User: I have a nanobody designed against mitochondrial glutaredoxin-2 from Endopterygota. How does it sit?

Target: MSSKKLDLVKKLIESDFVVIFSKTFCPHCNVTKNIFEDIDQNFTAIELDRRKDCEEIQKVLKRITGARTVPRVFVNGVFIGGASDVKELYENGDLLKYLNNYNRT

Starting design: QVQLQESGGGLVQAGGSLRLSCAASGTPLSDNYAGWYRQAPGKERELVAGISIVDRTNYADSVKSRFTISRDNAKNTVYLQMNSLKPEDTAVYYCAAGFSASPSSAYWGQGTQVTVSS

In silico complex, binder last:
């Protein structure tokens, strides 16, 4: 895995407060986006299936998150999980607390 | 296999300073979220400070401006500089590293005792 692709992924993670690595018609990705929309949280989605470097980015995501699956969700540069993790935080009422804690940049 | 080893704990008078170190092996800390947690007797383990893979930091309100988290990737080590220590900072301090800030997916060190006397 080249250091250039790792640097690119880190820059994508920094590009917004909430960044979702996604594929355009992935059902889990859409559920995750809907959760953030429900709580009025803006986000940037990186649609991997629209990119020529999809496979390389997924390899980096496996290295830094433990899986190459989508969605991969980052808040203020911190990986917070995939679809099931975000859904759990949302259903427990903890997602807003998580977001507010990281809003202190 | 990933191992985290804390050092730098001890007894210090209120108003004093300590620097905790956490040396990692088995994974580069540059690829990890790293953090310091603490647990006082009878209390739940709480996040004290964290540093992301893009070097963004976060702190508990109770330690903001007094504690500083940093990382030295060349030494594969994360630090916690603790200044202006108070008796309520007394706890076992744990280093954690992993893919996220979630304690369920983290690797943990053994803990180091910090005791702040009045």
């Amino acid at each position: 895995m080249s250091s250039k692709k790792l640097d690119l992924v880190k820059k994508l993670i920094e590009s917004d407060f909430v960044v979702i690595f996604s594929k355009t018609f992935c059902p889990h990705c859409n559920v995750t986006k809907n959760i953030f929309e429900d709580i009025d949280q803006n986000f940037t989605a990186i649609e991997l299936d629209r990119r020529k470097d999809c496979e390389e980015i997924q390899k980096v995501l496996k290295r830094i998150t433990g899986a190459r699956t989508v969605p991969r969700v980052f808040v203020n540069g911190v990986f917070i999980g995939g679809a099931s993790d975000v859904k759990e935080l949302y259903e427990n009422g903890d997602l807003l607390k998580y977001l507010n804690n990281y809003n202190r940049t | 296999q990933v191992q985290l080893q804390e050092s730098g704990g001890g007894l210090v008078q209120a108003g004093g300073s300590l620097r905790l170190s956490c040396a990692a092996s088995g994974t580069p800390l540059s690829d990890n979220y790293a953090g310091w947690y603490r647990q006082a007797p009878g209390k739940e383990r709480e996040l004290v400070a964290g540093i992301s893979i893009v070097d963004r930091t976060n702190y508990a309100d109770s330690v903001k401006s007094r504690f500083t988290i940093s990382r030295d990737n060349a030494k594969n080590t994360v630090y916690l500089q603790m200044n202006s220590l108070k008796p309520e900072d007394t706890a076992v301090y744990y280093c954690a590293a992993g893919f996220s800030a979630s304690p369920s997916s983290a690797y943990w060190g053994q803990g180091t005792q910090v005791t702040v006397s009045s």

Reply: The structures here are computed, and every statement about binding is a prediction from a modelled interface rather than a measurement. Numbering is sequential along each chain, with no antibody scheme.

In CDR1, D31 forms a salt bridge with target R63, and Y33 rests on V78. In CDR2, S52 meets target G77, I53 meets I64, V54 lies against K10 and E14, and N58 touches Y102. R56 hydrogen-bonds to target N76 and the E14 backbone. In CDR3, F99 covers target I64, T65, G66 and F79, and S100 also touches F79. This design is our initial reference.

User: What does S100V do? The serine lies against target F79.

Reply: It is predicted to diminish binding, and the model cannot place the mutant reliably. Valine might seem a natural partner for an aromatic ring, so the serine's hydroxyl or polarity may matter, though the contacts don't show how.

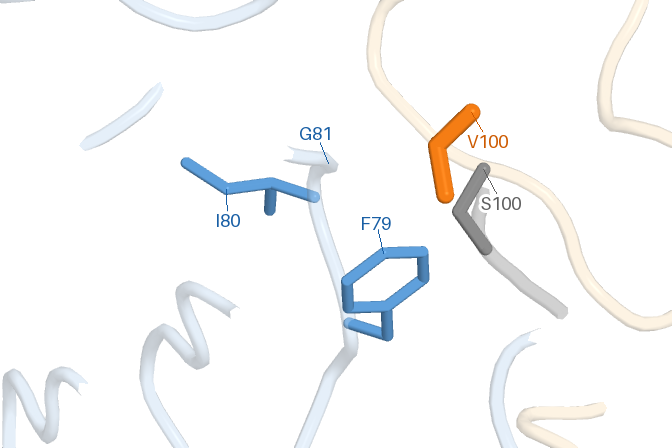
S100V near target F79, I80 and G81, with the old side chain gray, the new one orange and target residues blue. Throughout, dashed lines are the polar contacts of just the one model drawn; some don't hold up in repeat predictions, and the text doesn't count them.

User: And V54Y, where the valine sits against target K10 and E14?

Reply: That mutant is far less likely to bind, by the model, and has no dependable pose. The valine probably fits snugly against the target helix, leaving too little room for a tyrosine ring.

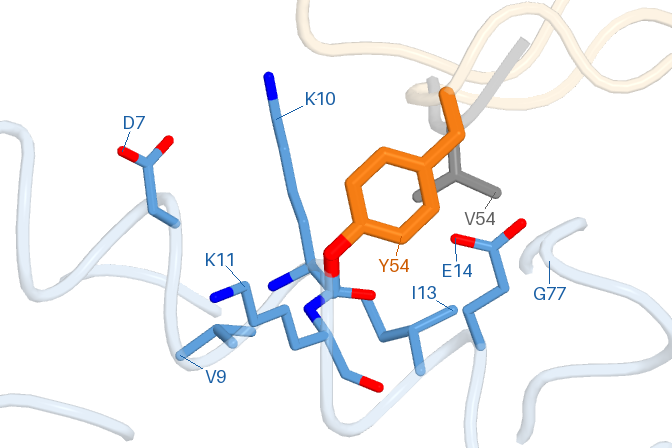
V54Y with target K10, I13, E14 and G77.

User: Suppose I53F, R56G and F99Y come together. I53 touches target I64, R56 bonds to E14 and N76, and F99 covers I64 through G66 plus F79.

Reply: They are expected to hurt badly, and no convincing complex emerges. Phenylalanine could crowd I64, and glycine gives up the arginine's hydrogen bonds, but this mutant cannot separate the edits.

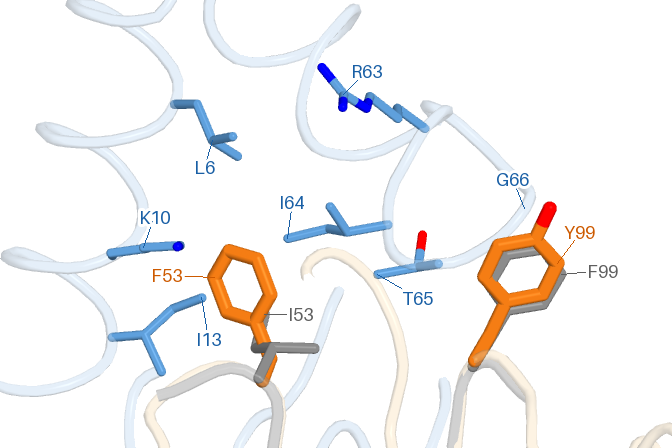
F99Y and I53F near target K10, I64, T65 and G66.

User: What about F99P with S100Y? Both original residues touch target F79, and F99 also spans I64 through G66.

Reply: Predicted binding drops sharply, leaving the pose uncertain. Proline removes a broad aromatic surface and constrains the backbone, while tyrosine adds bulk next door. Either could disrupt CDR3.

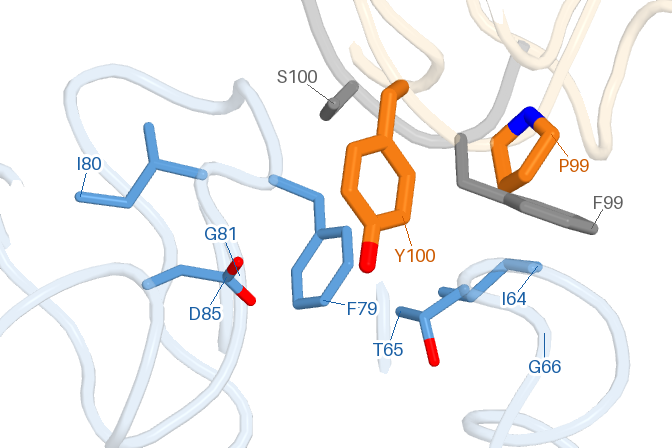
F99P and S100Y near target I64, T65, G66 and F79.

User: How does R56T fare alone? The arginine lies along target N76, bonding to it and to the E14 backbone.

Reply: It is predicted to boost binding, so this mutant becomes the reference. T56 loses the E14 bond but stays against N76 and hydrogen-bonds to its backbone. A short polar side chain may hold this target loop with less loss of freedom than a long, flexible arginine.

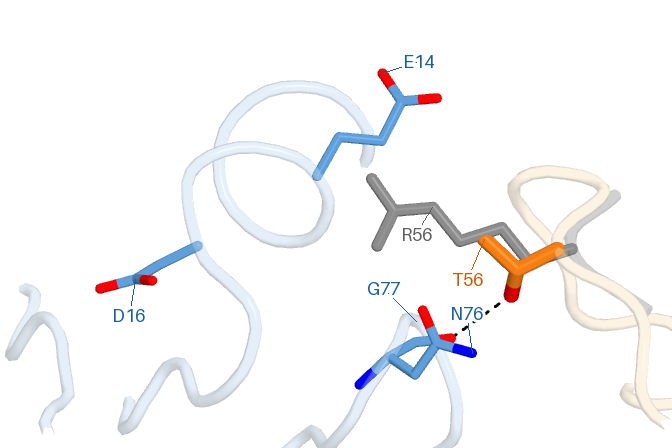
R56T with target E14, N76 and G77.

User: Now take S30E with F99Y. In this reference, the S30 backbone bonds to target K10, and F99 rests on I64, T65 and G66.

Reply: The pair is expected to help, and both edits are carried forward. E30 keeps the backbone bond and adds a salt bridge with target R63, while Y99 covers the same residues as the phenylalanine. The charge pair is a plausible cause, though neither edit is isolated. Tyrosine can evidently fit at 99, which shifts suspicion for the earlier triple mutant toward I53F or R56G.

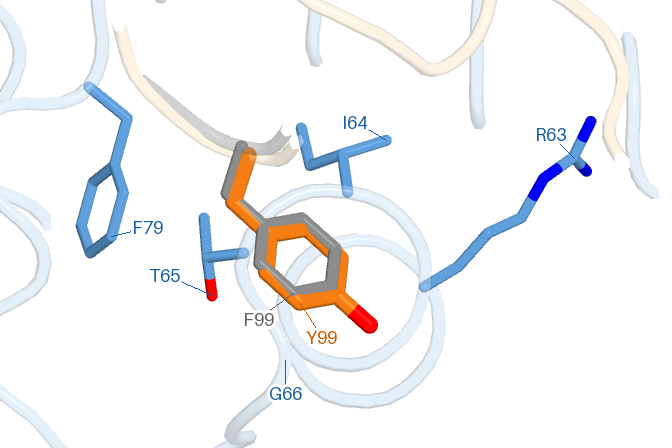
F99Y with target I64, T65, G66 and F79.

User: What happens with D31S, V54T and S100G? D31 pairs with target R63, V54 touches K10, I13, E14 and G77, and S100 meets F79.

Reply: By the model, binding becomes much less likely, with no trustworthy placement. The mutant removes a charge, puts a hydroxyl into a nonpolar contact and loosens CDR3. Any of these might contribute.

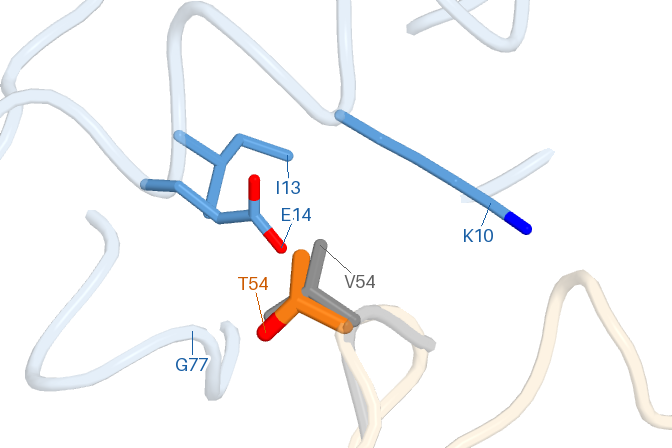
V54T with target K10, I13, E14 and G77.

User: Consider P28D, D31L and A101P. P28 has no lasting contact, D31 has its salt bridge with target R63, and A101 only grazes V78, F79 and Y102.

Reply: This mutant is more likely to bind, by the model, and takes over as the reference. L31 settles against target L6 and I64, P101 rests on V78, and D28 just brushes R63. Binder E30 switches its salt bridge from R63 to K10. Leucine may be exploiting a hydrophobic patch that aspartate cannot, and proline may stiffen CDR3, but the gain belongs to the set.

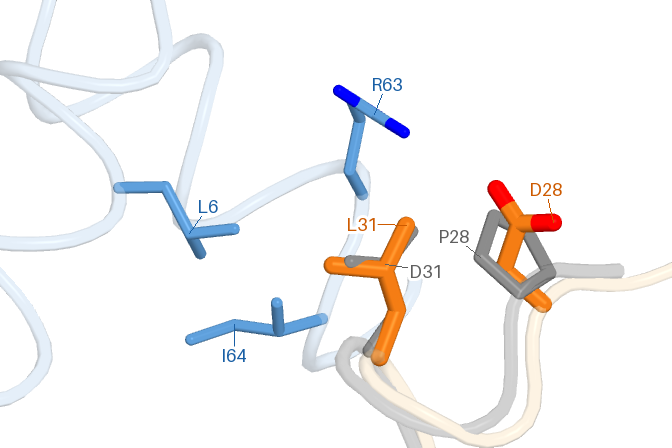
D31L and P28D with target L6, R63 and I64.

User: And S52Y, N58V and Y99N? Here S52 touches target V78, N58 is in faint contact with N101, and Y99 covers I64 through G66 and F79.

Reply: A large loss of binding is predicted, and the nanobody finds no settled position. Asparagine probably cannot replace the ring's broad contact at 99, and tyrosine may be too large at 52. The share due to N58V is unknown.

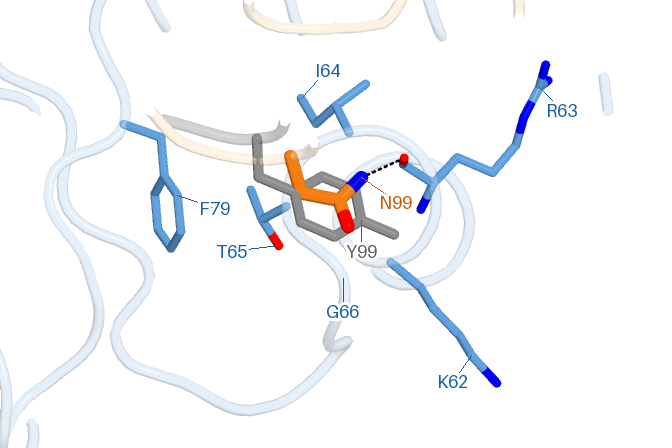
Y99N with target I64, T65, G66 and F79.

User: What of L31Y with S100D? The leucine lies on target L6 and I64, the serine on F79.

Reply: Together they are expected to hurt. Y31 keeps the leucine's partners and reaches target M1 and R63, while D100 stays on F79. Binder D28 gains a salt bridge with R63, E30 touches L6, and S52 bonds to the G77 backbone. These added contacts don't explain the decline. One possibility is the cost of holding a charged aspartate against the F79 ring.

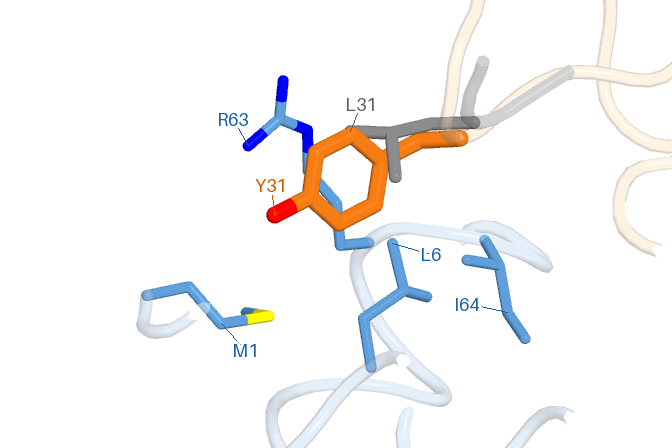
L31Y with target M1, L6, R63 and I64.

User: How about S100T alone, at that same contact with target F79?

Reply: Predicted binding is about unchanged, so the reference stays. T100 touches both F79 and I80, while a salt bridge between binder framework D61 and target R104 disappears. Threonine is shaped like valine but keeps a hydroxyl, which suggests that polarity matters more here than branching, although valine was tried in an earlier background.

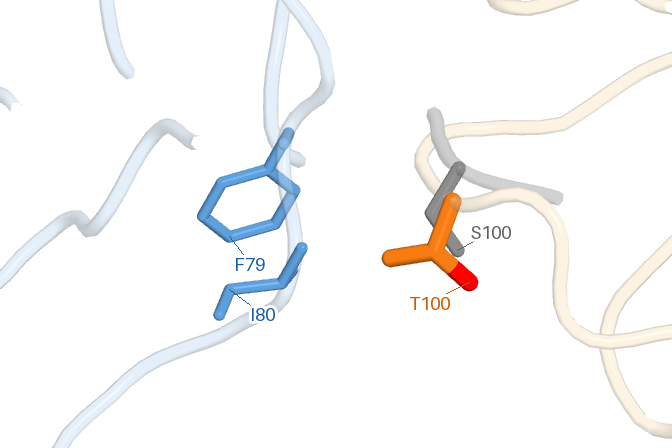
S100T with target F79 and I80.

User: Does S105R change anything? That CDR3 serine makes no consistent contact with the target.

Reply: It is expected neither to help nor to hurt, and is not kept. R105 reaches target D85 and forms a salt bridge. At the rim of an interface, competition from water and the cost of ordering a long side chain may cancel what such a pair offers.

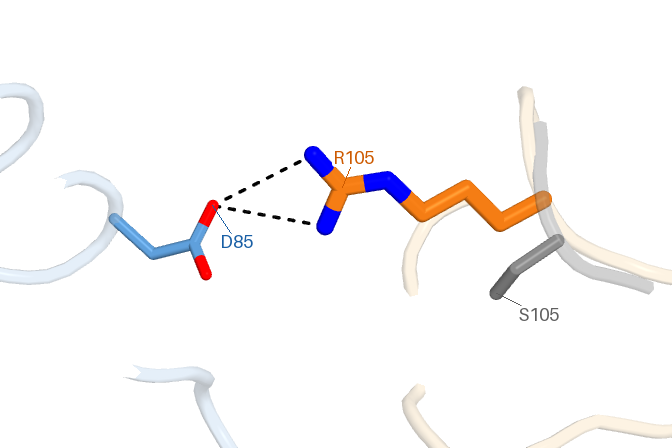
S105R with target D85.

User: What if S100T comes with S102N? S100 rests on target F79, and S102 has no regular partner.

Reply: The mutant is about as likely to bind as the reference, by the model. T100 again touches F79 and I80, N102 finds no stable contact, and binder L31 adds a contact with R63. Position 102 seems to contribute little with either side chain.

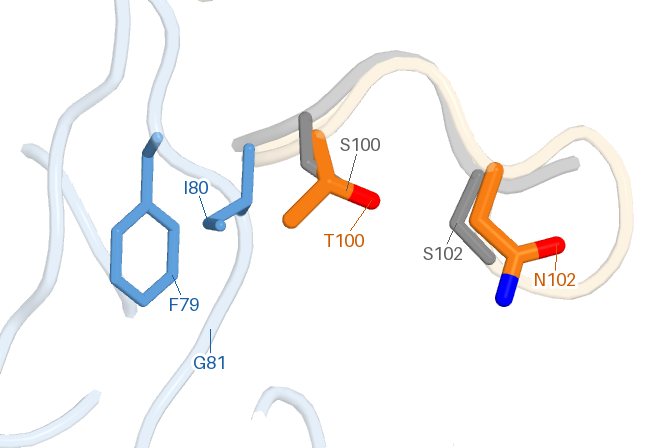
S100T and S102N near target F79, I80 and G81.

User: Take L31D, I53L and T56R. L31 touches target L6 and I64, I53 touches I64, and T56 bonds to the N76 backbone.

Reply: The combination is predicted to diminish binding. D31 regains its salt bridge with R63 but leaves the hydrophobic patch. L53 lies against I64 and K10, bonding to K10 through its backbone, and R56 bonds to N76. Binder E30 moves its salt bridge back to R63 and recovers a backbone bond to K10. The reversions at 31 and 56 are the likelier causes, since both undo edits from favored mutants.

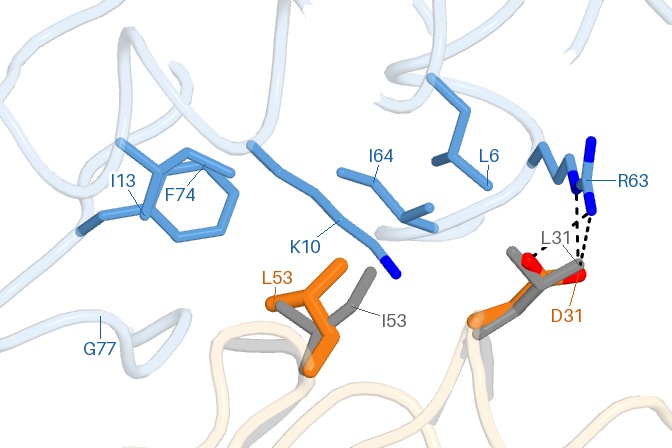
I53L and L31D with target L6, K10, R63 and I64.

User: And I53L with S105R? The isoleucine sits on target I64, and the serine has no fixed partner.

Reply: The model sees essentially no change in binding. L53 keeps the I64 contact and R105 pairs with D85, while the bridge from binder D61 to target R104 is lost. Since S105R is neutral alone, leucine appears an acceptable substitute at 53, which supports suspecting the reversions in the previous mutant.

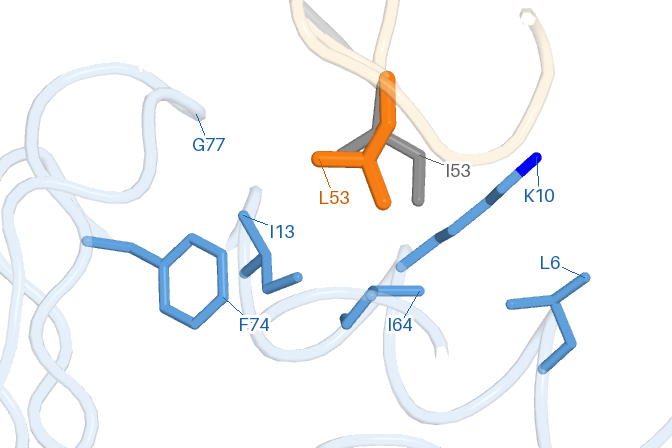
I53L with target K10, I13 and I64.

User: What about N32Y alongside I53L and S105R? Of the original residues, only I53 holds a steady contact, with target I64.

Reply: Binding is expected to stay roughly level, and the reference stands. L53 still meets I64, but neither Y32 nor R105 engages the target consistently. The D85 bridge thus comes and goes without shifting the prediction, suggesting it carries little weight.

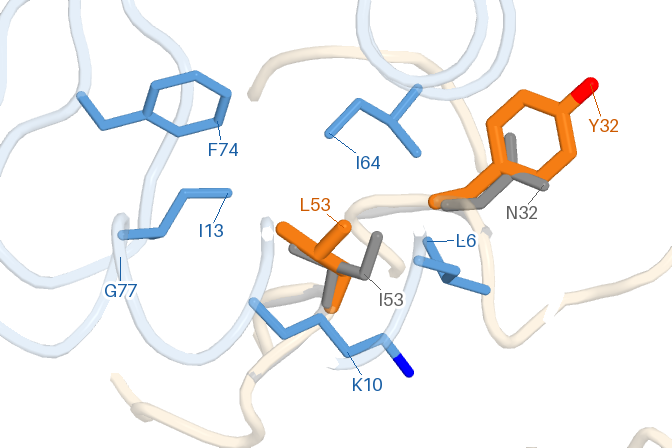
I53L and N32Y near target K10, I13 and I64.

User: How do Y33I, S52R and I53V fare? Y33 and S52 both lie against target V78, and I53 against I64.

Reply: They are predicted to diminish binding severely, and no credible pose remains. Losing the ring at 33, forcing a long charged side chain in at 52 and shortening 53 could each spoil the central packing. Their separate effects are unresolved.

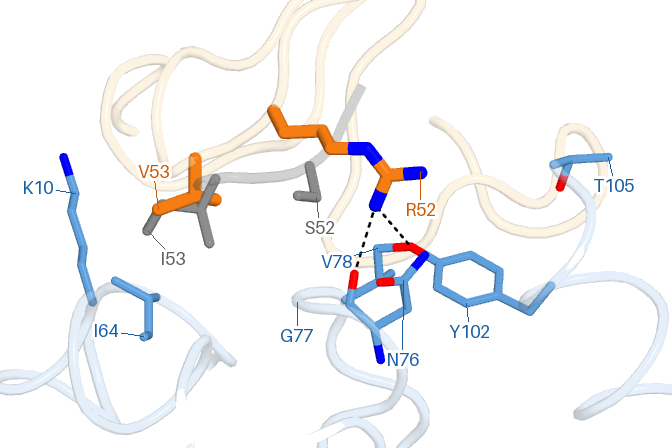
S52R and I53V near target I64, G77 and V78.

User: Which design comes out best overall?

Reply: It is the reference carrying P28D, S30E, D31L, R56T, F99Y and A101P. By the model it is far more likely to bind than the starting design, and its interface is predicted with confidence.

Final design: QVQLQESGGGLVQAGGSLRLSCAASGTDLELNYAGWYRQAPGKERELVAGISIVDTTNYADSVKSRFTISRDNAKNTVYLQMNSLKPEDTAVYYCAAGYSPSPSSAYWGQGTQVTVSS

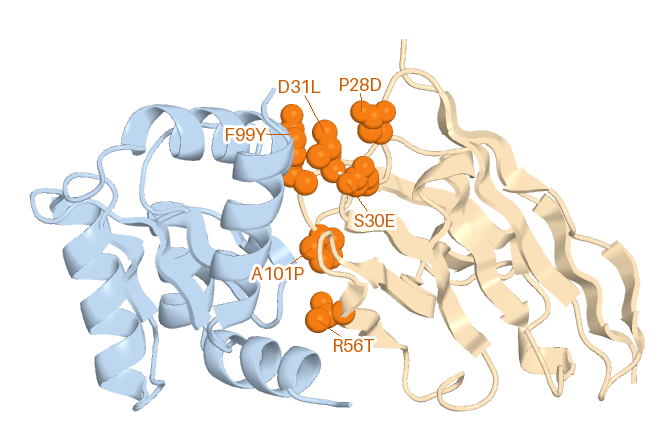
The whole final complex, with the target pale blue, the binder pale orange and side chains that differ from the start as orange spheres.

User: So what does this target want from a binder?

Reply: The predictions favor close, largely nonpolar packing over target L6, I64, V78 and F79. That means leucine at binder 31, isoleucine or leucine at 53, and an aromatic ring at 99 spanning I64 through G66 and F79. Y33, a small S52 and P101 gather on target V78, while a compact valine at 54 fits against K10, I13, E14 and G77.

Among polar positions, they favor threonine at 56 for the target's N76 backbone, serine or threonine at 100 beside F79, and glutamate at 30 within reach of K10 or R63. The support is most direct at 54, 56 and 100, where edits are tested alone, and the other preferences are inferred from combinations.

The predictions argue against tyrosine at 54 and valine at 100 and, less directly, against bulk at 52 or loss of the rings at 33 and 99. Extra contacts at the rim, such as a salt bridge from 105 to target D85, bring no predicted gain.